# Binding the strands and loops of a YcgL domain

A binder that lies against a β-sheet must cover nonpolar side chains while offering partners to the polar groups it takes out of water. The bacterial YcgL domain-containing protein ENI94_08890 posed this problem at a site where strands rich in valine and isoleucine run between charged loops. The starting design was a helical minibinder of 70 residues.

Target sequence: MNCAIYKGSKKADHYLYVEREDDFDQVPQHLLEMLGELSLVVNIVLNEERRLAQANVKKVMQSLTEQGYYFQVPPQPEIHGREYPSRSLR

Starting binder sequence: QSELEQLYELLEALKKREGDESARFLIRQAFVMLTGEDPFPAGYRLSLKEWKKYIKIVKKKIKEAEKEEQ

Structure prediction before any mutation:
């Protein structure tokens, strides 16, 4: 299964996967507007044995087949509001 | 279509992404395919010097994998 991976100009570390380059017909319009200008990052061939660094390949393939796209948000970073454990165990 | 062809496509894409956060995405993907491990902690920021270094590392690892398939 072929996959084209895009990024938008408005959202760092957000990626949009589609089966073919420039095929955004099934992507919700509000998602395209949120991402801004799309630019192609890379084409990748997917199969059930392909390891993806930040996504589950089976979920990606299923979403491409069923919805026509897969939208990846960044892993939950501990950039803001992180709380360290207190010295109390109680 | 082959693992090597995919790795070379990742390398070429990485060369085009100087100063862009997607360079981390591309390096992560290449390393997972080559070594099975992600090279970066979450939130790792990539400097220009590190970007040049990782291009060389990825290229070297691809060439090593290519020789082992022969």
């Amino acid at each position: 299964m072929n996959c084209a991976i895009y990024k938008g100009s408005k959202k760092a570390d957000h990626y949009l996967y589609v089966e073919r380059e420039d095929d955004f017909d099934q992507v919700p319009q509000h998602l395209l507007e949120m991402l801004g200008e799309l630019s192609l990052v890379v084409n990748i061939v997917l199969n059930e044995e392909r390891r993806l660094a930040q996504a589950n390949v089976k979920k990606v393939m299923q979403s491409l087949t069923e919805q026509g796209y897969y939208f990846q948000v960044p892993p939950q970073p501990e950039i803001h509001g992180r709380e360290y454990p207190s010295r109390s165990l109680r | 279509q082959s693992e090597l062809e995919q790795l070379y496509e990742l390398l070429e894409a990485l060369k085009k992404r100087e100063g862009d956060e997607s360079a981390r995405f591309l390096i992560r993907q290449a390393f997972v395919m080559l070594t099975g491990e992600d090279p970066f902690p979450a939130g790792y920021r990539l400097s220009l010097k590190e970007w040049k270094k990782y291009i060389k590392i990825v290229k070297k690892k691809i060439k090593e994998a290519e020789k082992e398939e022969q």

The structures and outcomes described here are computed predictions, plausible but unverified by measurement. Each variant was made from, and compared with, the best design up to that point, called the working design.

## The periphery of the interface

Mutating binder Trp51 to Val pushed predicted binding upward, and this variant became the working design. Neither side chain, in helix 3, made steady contact with the target. Elsewhere, binder Glu21 stopped resting against target Asp13, and binder Ser22 left target Val41. These losses did not explain the gain.

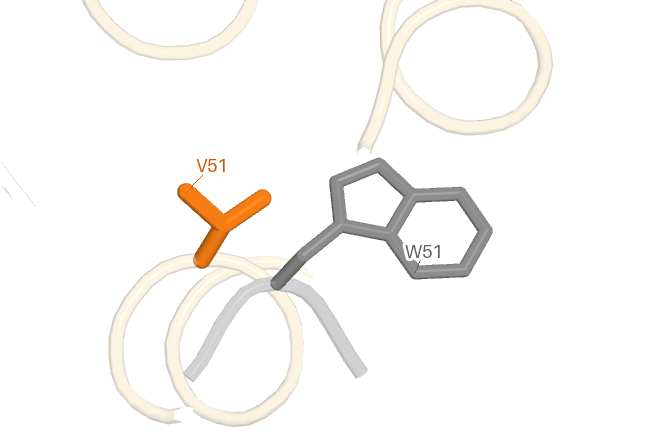
Binder Trp51 to Val, with no target residue near enough to draw; close-ups show old side chains in gray, new ones in orange and target residues in blue. Here and below, any dashes link polar atoms that lie close in one sampled model; a bond that most other predictions lack is treated as absent in the text.

The variant combining Lys16 to Arg, Asp38 to Ala and Gly43 to Asp was predicted to bind more strongly, and all three mutations were carried forward. None of the new residues touched the target steadily, although Asp38 had grazed target Ala53. Binder Arg28 gained hydrogen bonds to target Gln54 and the Ala53 backbone, while binder Arg17 settled against target Lys7. The benefit may have been indirect, and no single mutation could be credited.

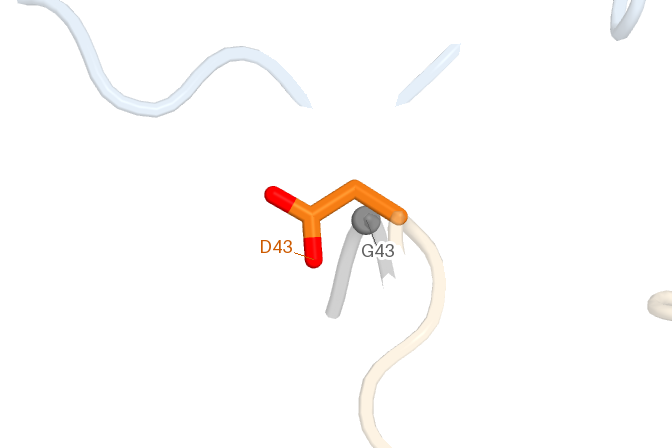
Binder Gly43 to Asp, with no target residue near enough to draw.

## The strand surface and its neighboring loop

Relative to the working design, Arg17 to His greatly weakened the predicted association and was discarded. From the loop after binder helix 1, arginine had lain against target Lys7 and Val41 and hydrogen-bonded to Ser39 and the Leu40 backbone. The histidine variant could not be placed reliably. Arginine's reach and hydrogen-bond donors probably outweighed the cost of lying near the positive Lys7.

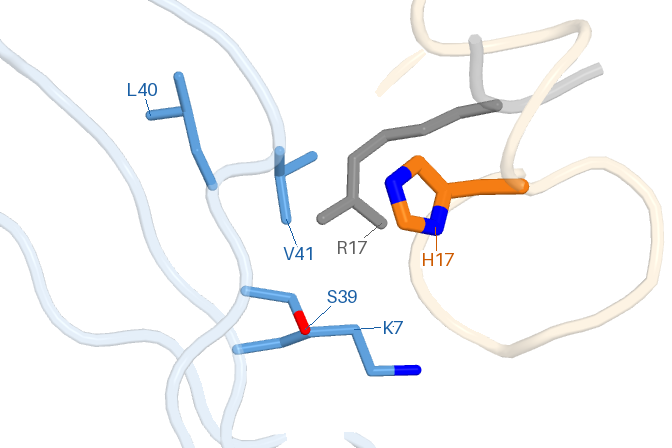
Binder Arg17 to His, with target Lys7, Ser39, Leu40 and Val41.

The affinity of the Leu26 to Ile variant was estimated to be close to that of the working design, so leucine stayed. In binder helix 2, leucine covered target Val41 and Val42, whereas isoleucine reached only Val41. New contacts from binder Ser22 to target Val41 and binder Phe25 to target Gln54 may have compensated.

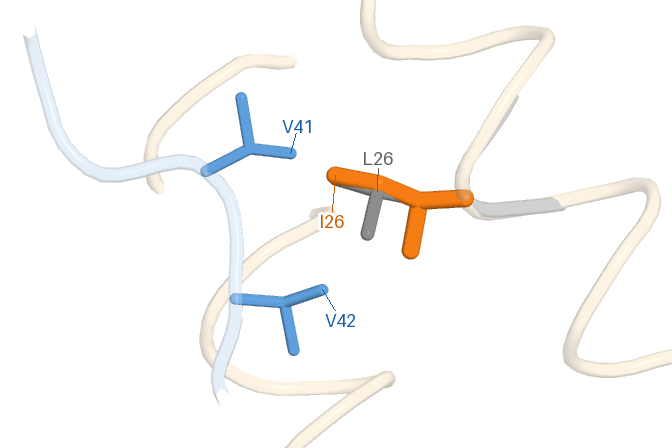
Binder Leu26 to Ile, with target Val41 and Val42.

When Arg17 to Gln, Arg28 to Leu and Gln29 to Arg were combined, predicted binding worsened greatly, and no dependable bound arrangement emerged. Besides Arg17, this variant replaced helix 2 residues that had hydrogen-bonded to the target loop from Arg51 to Gln54. Losing Arg17 might have sufficed, but the effects could not be separated.

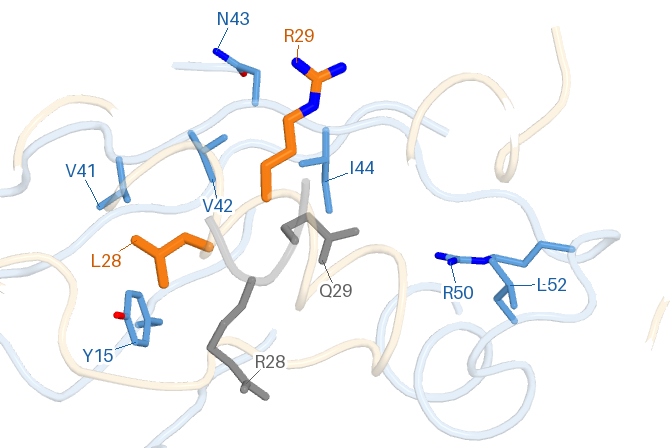
Binder Gln29 to Arg and Arg28 to Leu, with target Tyr15, Val41 through Ile44, Arg50 and Leu52.

The model indicated that Gln6 to Ser weakened the interface. In binder helix 1, glutamine had rested against target Ile44 and hydrogen-bonded to the backbone of Asn43 and Val45. Serine bonded to target Arg50 instead, and binder Glu9 lost contact with target Asn43. An amide can both donate to and accept from an exposed strand backbone, a bridge that serine was probably too short to form.

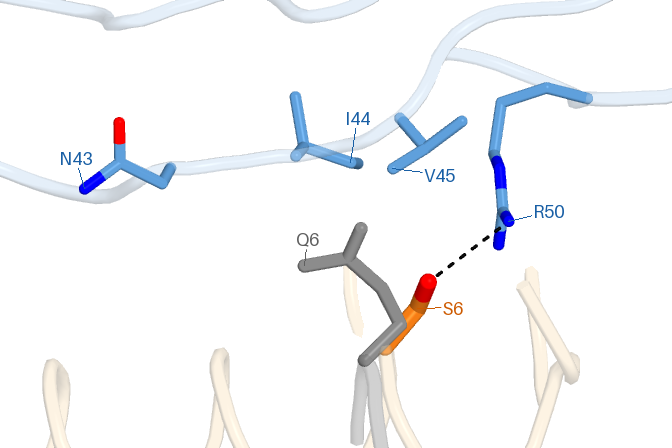
Binder Gln6 to Ser, with target Asn43, Ile44, Val45 and Arg50.

## Helix 2 against the Arg50 to Gln54 loop

Mutating Val32 to Arg pushed predicted binding downward. Both side chains lay against target Arg51 and Ala53, but arginine brought a positive charge close to that of Arg51. Repulsion was a likely cause, and binder Arg28 also lost its close fit against target Gln54.

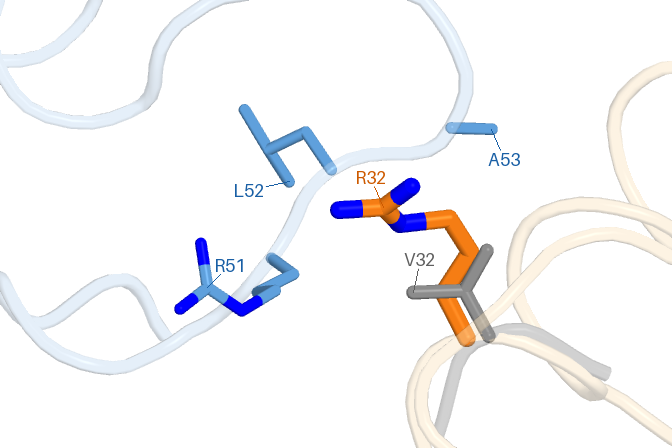
Binder Val32 to Arg, with target Arg51, Leu52 and Ala53.

The Arg28 to Asn variant was predicted to bind about as strongly as the working design and was not adopted. Arginine had hydrogen-bonded to target Gln54 and the Ala53 backbone, whereas asparagine only brushed these residues. Those bonds apparently added little, perhaps because water could replace them.

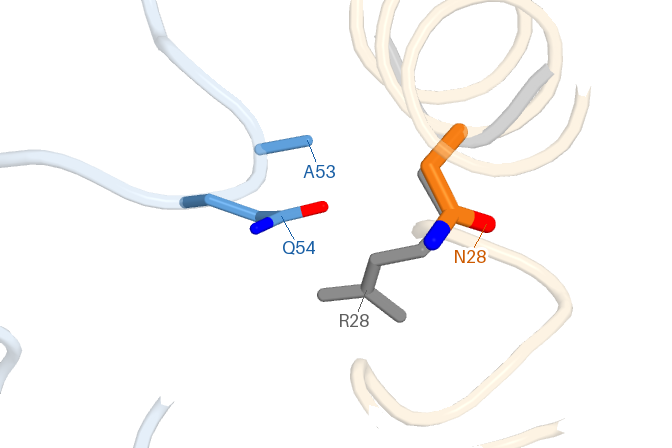
Binder Arg28 to Asn, with target Ala53 and Gln54.

Compared with the working design, Gln29 to Trp greatly weakened the modelled association. Glutamine had fitted against target Ile44 and Leu52 while bonding to the backbone of Arg51 and Ala53. Tryptophan instead met target Ile5, Tyr15, Val42 and Ile44 and hydrogen-bonded to Tyr17. The binder shifted, and its Gln6 lost the bond to target Asn43. The bulky ring seemed to gain nonpolar contact at the expense of the surrounding fit.

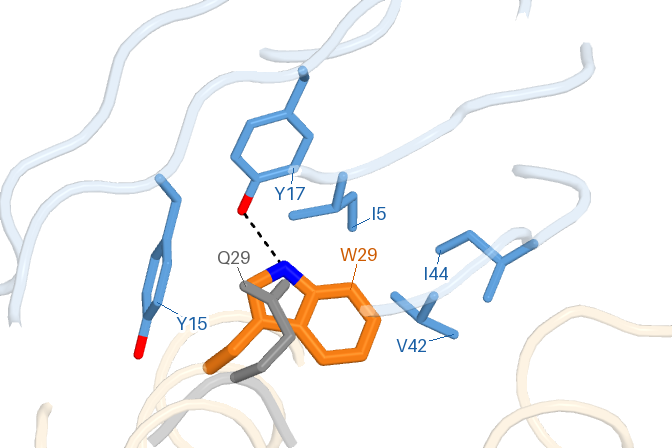
Binder Gln29 to Trp, with the old binder laid onto the new pose beside target Ile5, Tyr15, Tyr17, Val42 and Ile44.

## Helix 1 and the turn into helix 2

For the variant carrying Glu9 to Gln, Arg17 to Asn and Leu26 to Phe, estimated affinity was far lower than that of the working design. The original residues had lined the target strand from Ser39 to Asn43, but the variant's position was too uncertain to assign contacts. The result fitted a need for Arg17 without clearing the other mutations.

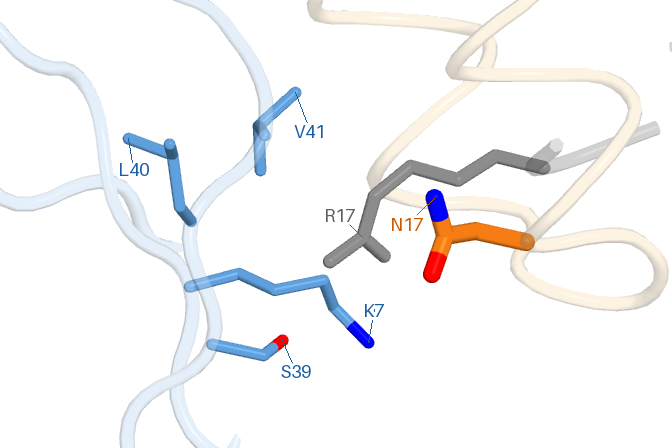
Binder Arg17 to Asn, with the variant laid onto the earlier pose beside target Lys7, Ser39, Leu40 and Val41.

With Asp20 to Pro, Arg28 to Leu and Ala42 to Leu together, computed binding worsened. Proline gave up the salt bridge from binder Asp20 to target Lys7, and binder Arg17 lost its contacts with target Lys7 and Ser39. Binder Leu28 touched target Gln54 without hydrogen bonding, while binder Leu42 only skimmed target Gln54 and Pro75, where alanine had sat closely. Because position 28 had tolerated asparagine, the other mutations were the likelier causes.

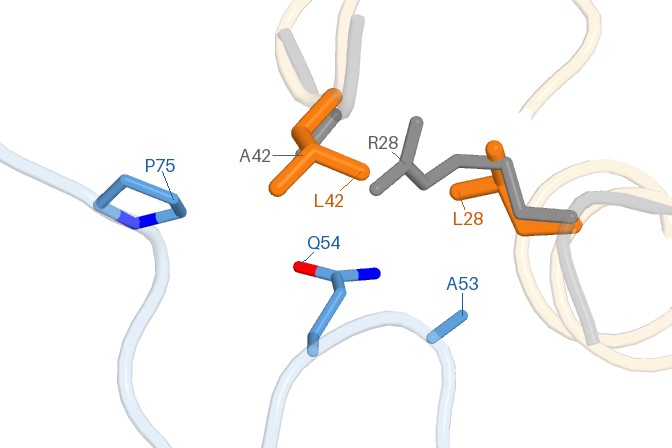
Binder Arg28 to Leu and Ala42 to Leu, with target Ala53, Gln54 and Pro75.

According to the model, combining Glu3 to Asp, Asp20 to Tyr and Glu21 to Asp weakened the interface. The shortened acids at binder positions 3 and 21 kept their respective salt bridges to target Arg50 and Lys7. Tyr20, however, found no steady partner, and binder Arg17 again moved off Lys7. Asp20 may help these positive groups lie together, although it was never mutated alone.

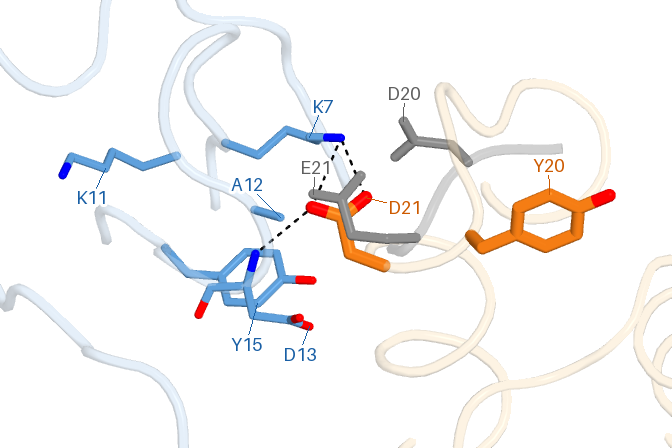
Binder Glu21 to Asp and Asp20 to Tyr, with target Lys7, Lys11, Ala12, Asp13 and Tyr15.

Mutating Gln6 to Ile moved predicted binding downward. Isoleucine still touched target Ile44, but its side chain could not hydrogen-bond to the strand, and binder Glu9 again left target Asn43. Together with the serine variant, this suggested that glutamine's value lay in its bonds to the backbone.

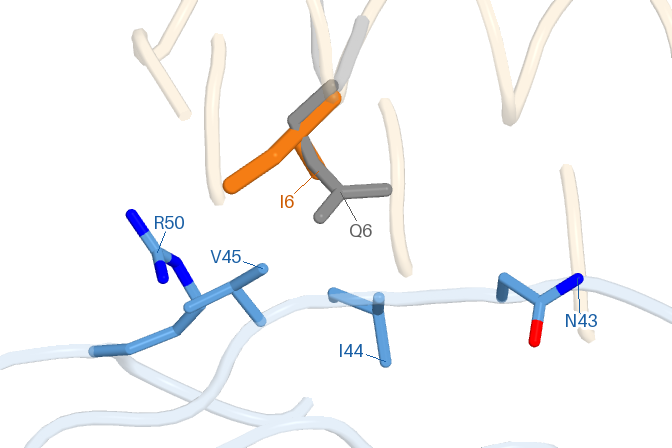
Binder Gln6 to Ile, with target Asn43, Ile44, Val45 and Arg50.

The variant with Glu9 to Thr, Arg17 to His and Glu21 to Ser was predicted to bind far less strongly than the working design. The new residues made only glancing contacts, losing the hydrogen bonds to target Ser39 and Leu40 and the position 21 salt bridge to target Lys7. The binder also shifted. Histidine at position 17 had already produced a large loss alone and could account for this one.

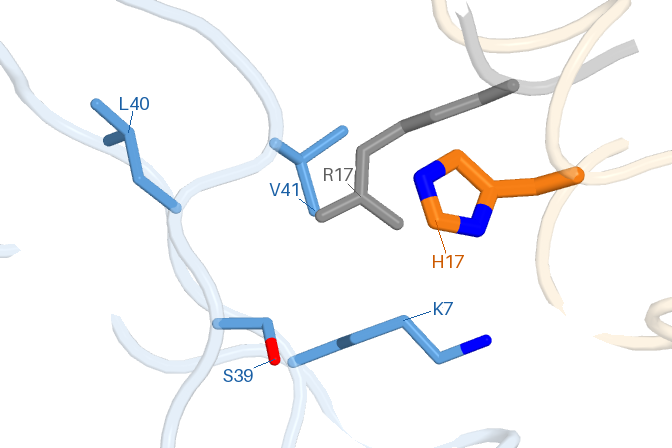
Binder Arg17 to His, with target Lys7, Ser39, Leu40 and Val41.

For the variant with Glu21 to Tyr, Ser22 to Ala and Ala65 to Lys, estimated affinity was higher, and it became the working design. Binder Glu21 had paired with target Lys7 but lain near the negative Asp13. Tyrosine nestled among target Lys7, Ala12, Asp13 and Tyr15 and hydrogen-bonded to the backbone of Gly8 and Lys11. Binder Ala22 touched target Val41 where serine had touched Tyr15, and binder Lys65 made no steady contact. A neutral ring with a hydroxyl plausibly suited this mixed-charge surface, although tyrosine's contribution was not isolated.

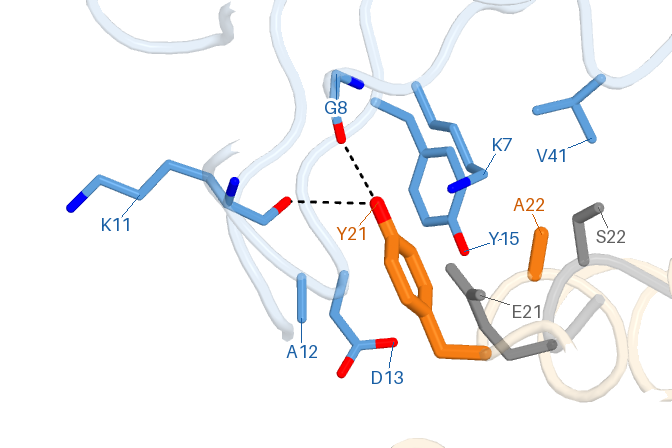
Binder Glu21 to Tyr and Ser22 to Ala, with target Lys7, Gly8, Lys11, Ala12, Asp13, Tyr15 and Val41.

When Arg17 to His was made in this new background, predicted binding worsened greatly. Histidine merely grazed target Val41, leaving Ser39 and Leu40 without their bonds to arginine. The binder shifted, and its Arg28 lost hold of target Gln54. The newly adopted mutations had apparently not relieved the dependence on Arg17.

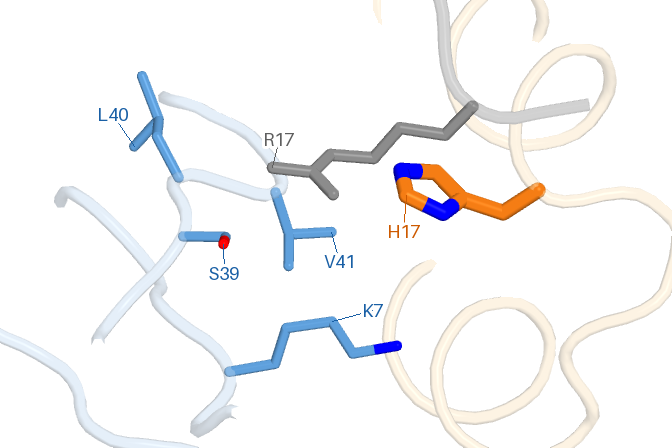
Binder Arg17 to His, beside target Lys7, Ser39, Leu40 and Val41.

## Around target Ile44 and Arg50

In the model, Gln29 to Glu left the interface about as strong as before, and glutamine was retained. Glutamate kept contact with target Leu52 and a bond to the Ala53 backbone, but lost Ile44 and the Arg51 backbone bond. Target Arg50 parted from binder Glu3 and Met33 and bonded to binder Gln6 instead. Unlike tryptophan, glutamate preserved glutamine's shape, which probably explained the tolerance.

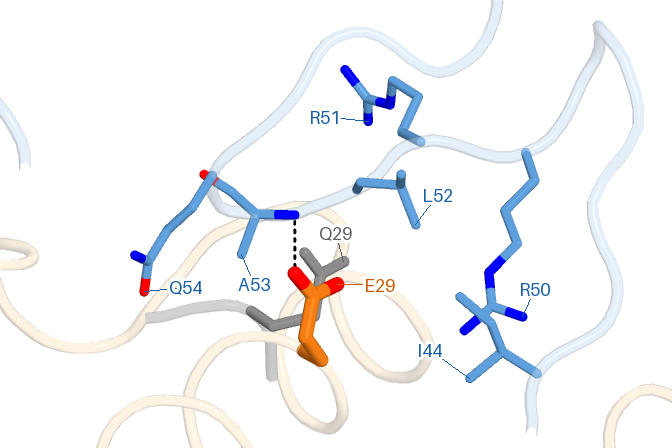
Binder Gln29 to Glu, with target Ile44 and Arg50 through Gln54.

Together, Gln6 to His, Arg16 to Lys and Tyr44 to Gly pushed predicted binding sharply downward. Histidine kept the backbone bond to target Val45 but not that to Asn43, and lysine lost arginine's faint contact with target Val41. Binder Gln1 and Met33 also left target Val45 and Arg50, respectively. Binder position 44 had no steady target contact in either form, though glycine might have loosened its loop. The contacts did not fully explain so large a loss.

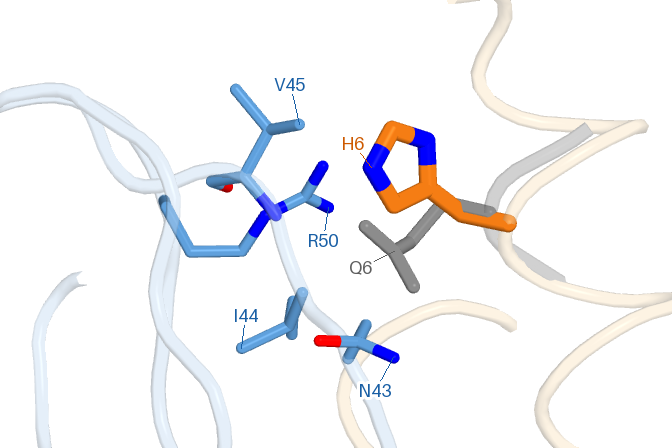
Binder Gln6 to His, with target Asn43, Ile44, Val45 and Arg50.

## The whole interface

The best design carried Lys16 to Arg, Glu21 to Tyr, Ser22 to Ala, Asp38 to Ala, Gly43 to Asp, Trp51 to Val and Ala65 to Lys. Its interface was modelled with confidence, and its predicted binding was far better than that of the starting design.

Final binder sequence: QSELEQLYELLEALKRREGDYAARFLIRQAFVMLTGEAPFPADYRLSLKEVKKYIKIVKKKIKEKEKEEQ

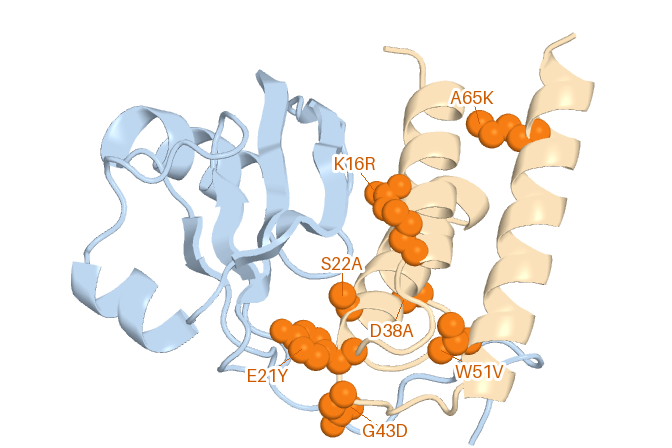
The final complex, with the target in pale blue, the binder in pale orange and side chains that differ from the start as orange spheres.

The predictions favor a binder whose side chains reach the target's backbone: arginine at position 17 for target Leu40 and nearby Ser39, glutamine at 6 for target Asn43 and Val45, and glutamine or glutamate at 29 for the loop around target Ala53. Between these anchors, nonpolar binder residues at 10, 13, 22, 25 and 26 cover target Ile5, Tyr15, Val41 and Val42. On the less direct evidence of combined mutations, the predictions also favor aspartate at 20 and tyrosine at 21, beside target Lys7.

Isoleucine at 26 and asparagine at 28 appear acceptable. The predictions argue against replacing binder Arg17 or Gln6, putting a bulky ring at 29, or placing a positive charge at 32 next to target Arg51.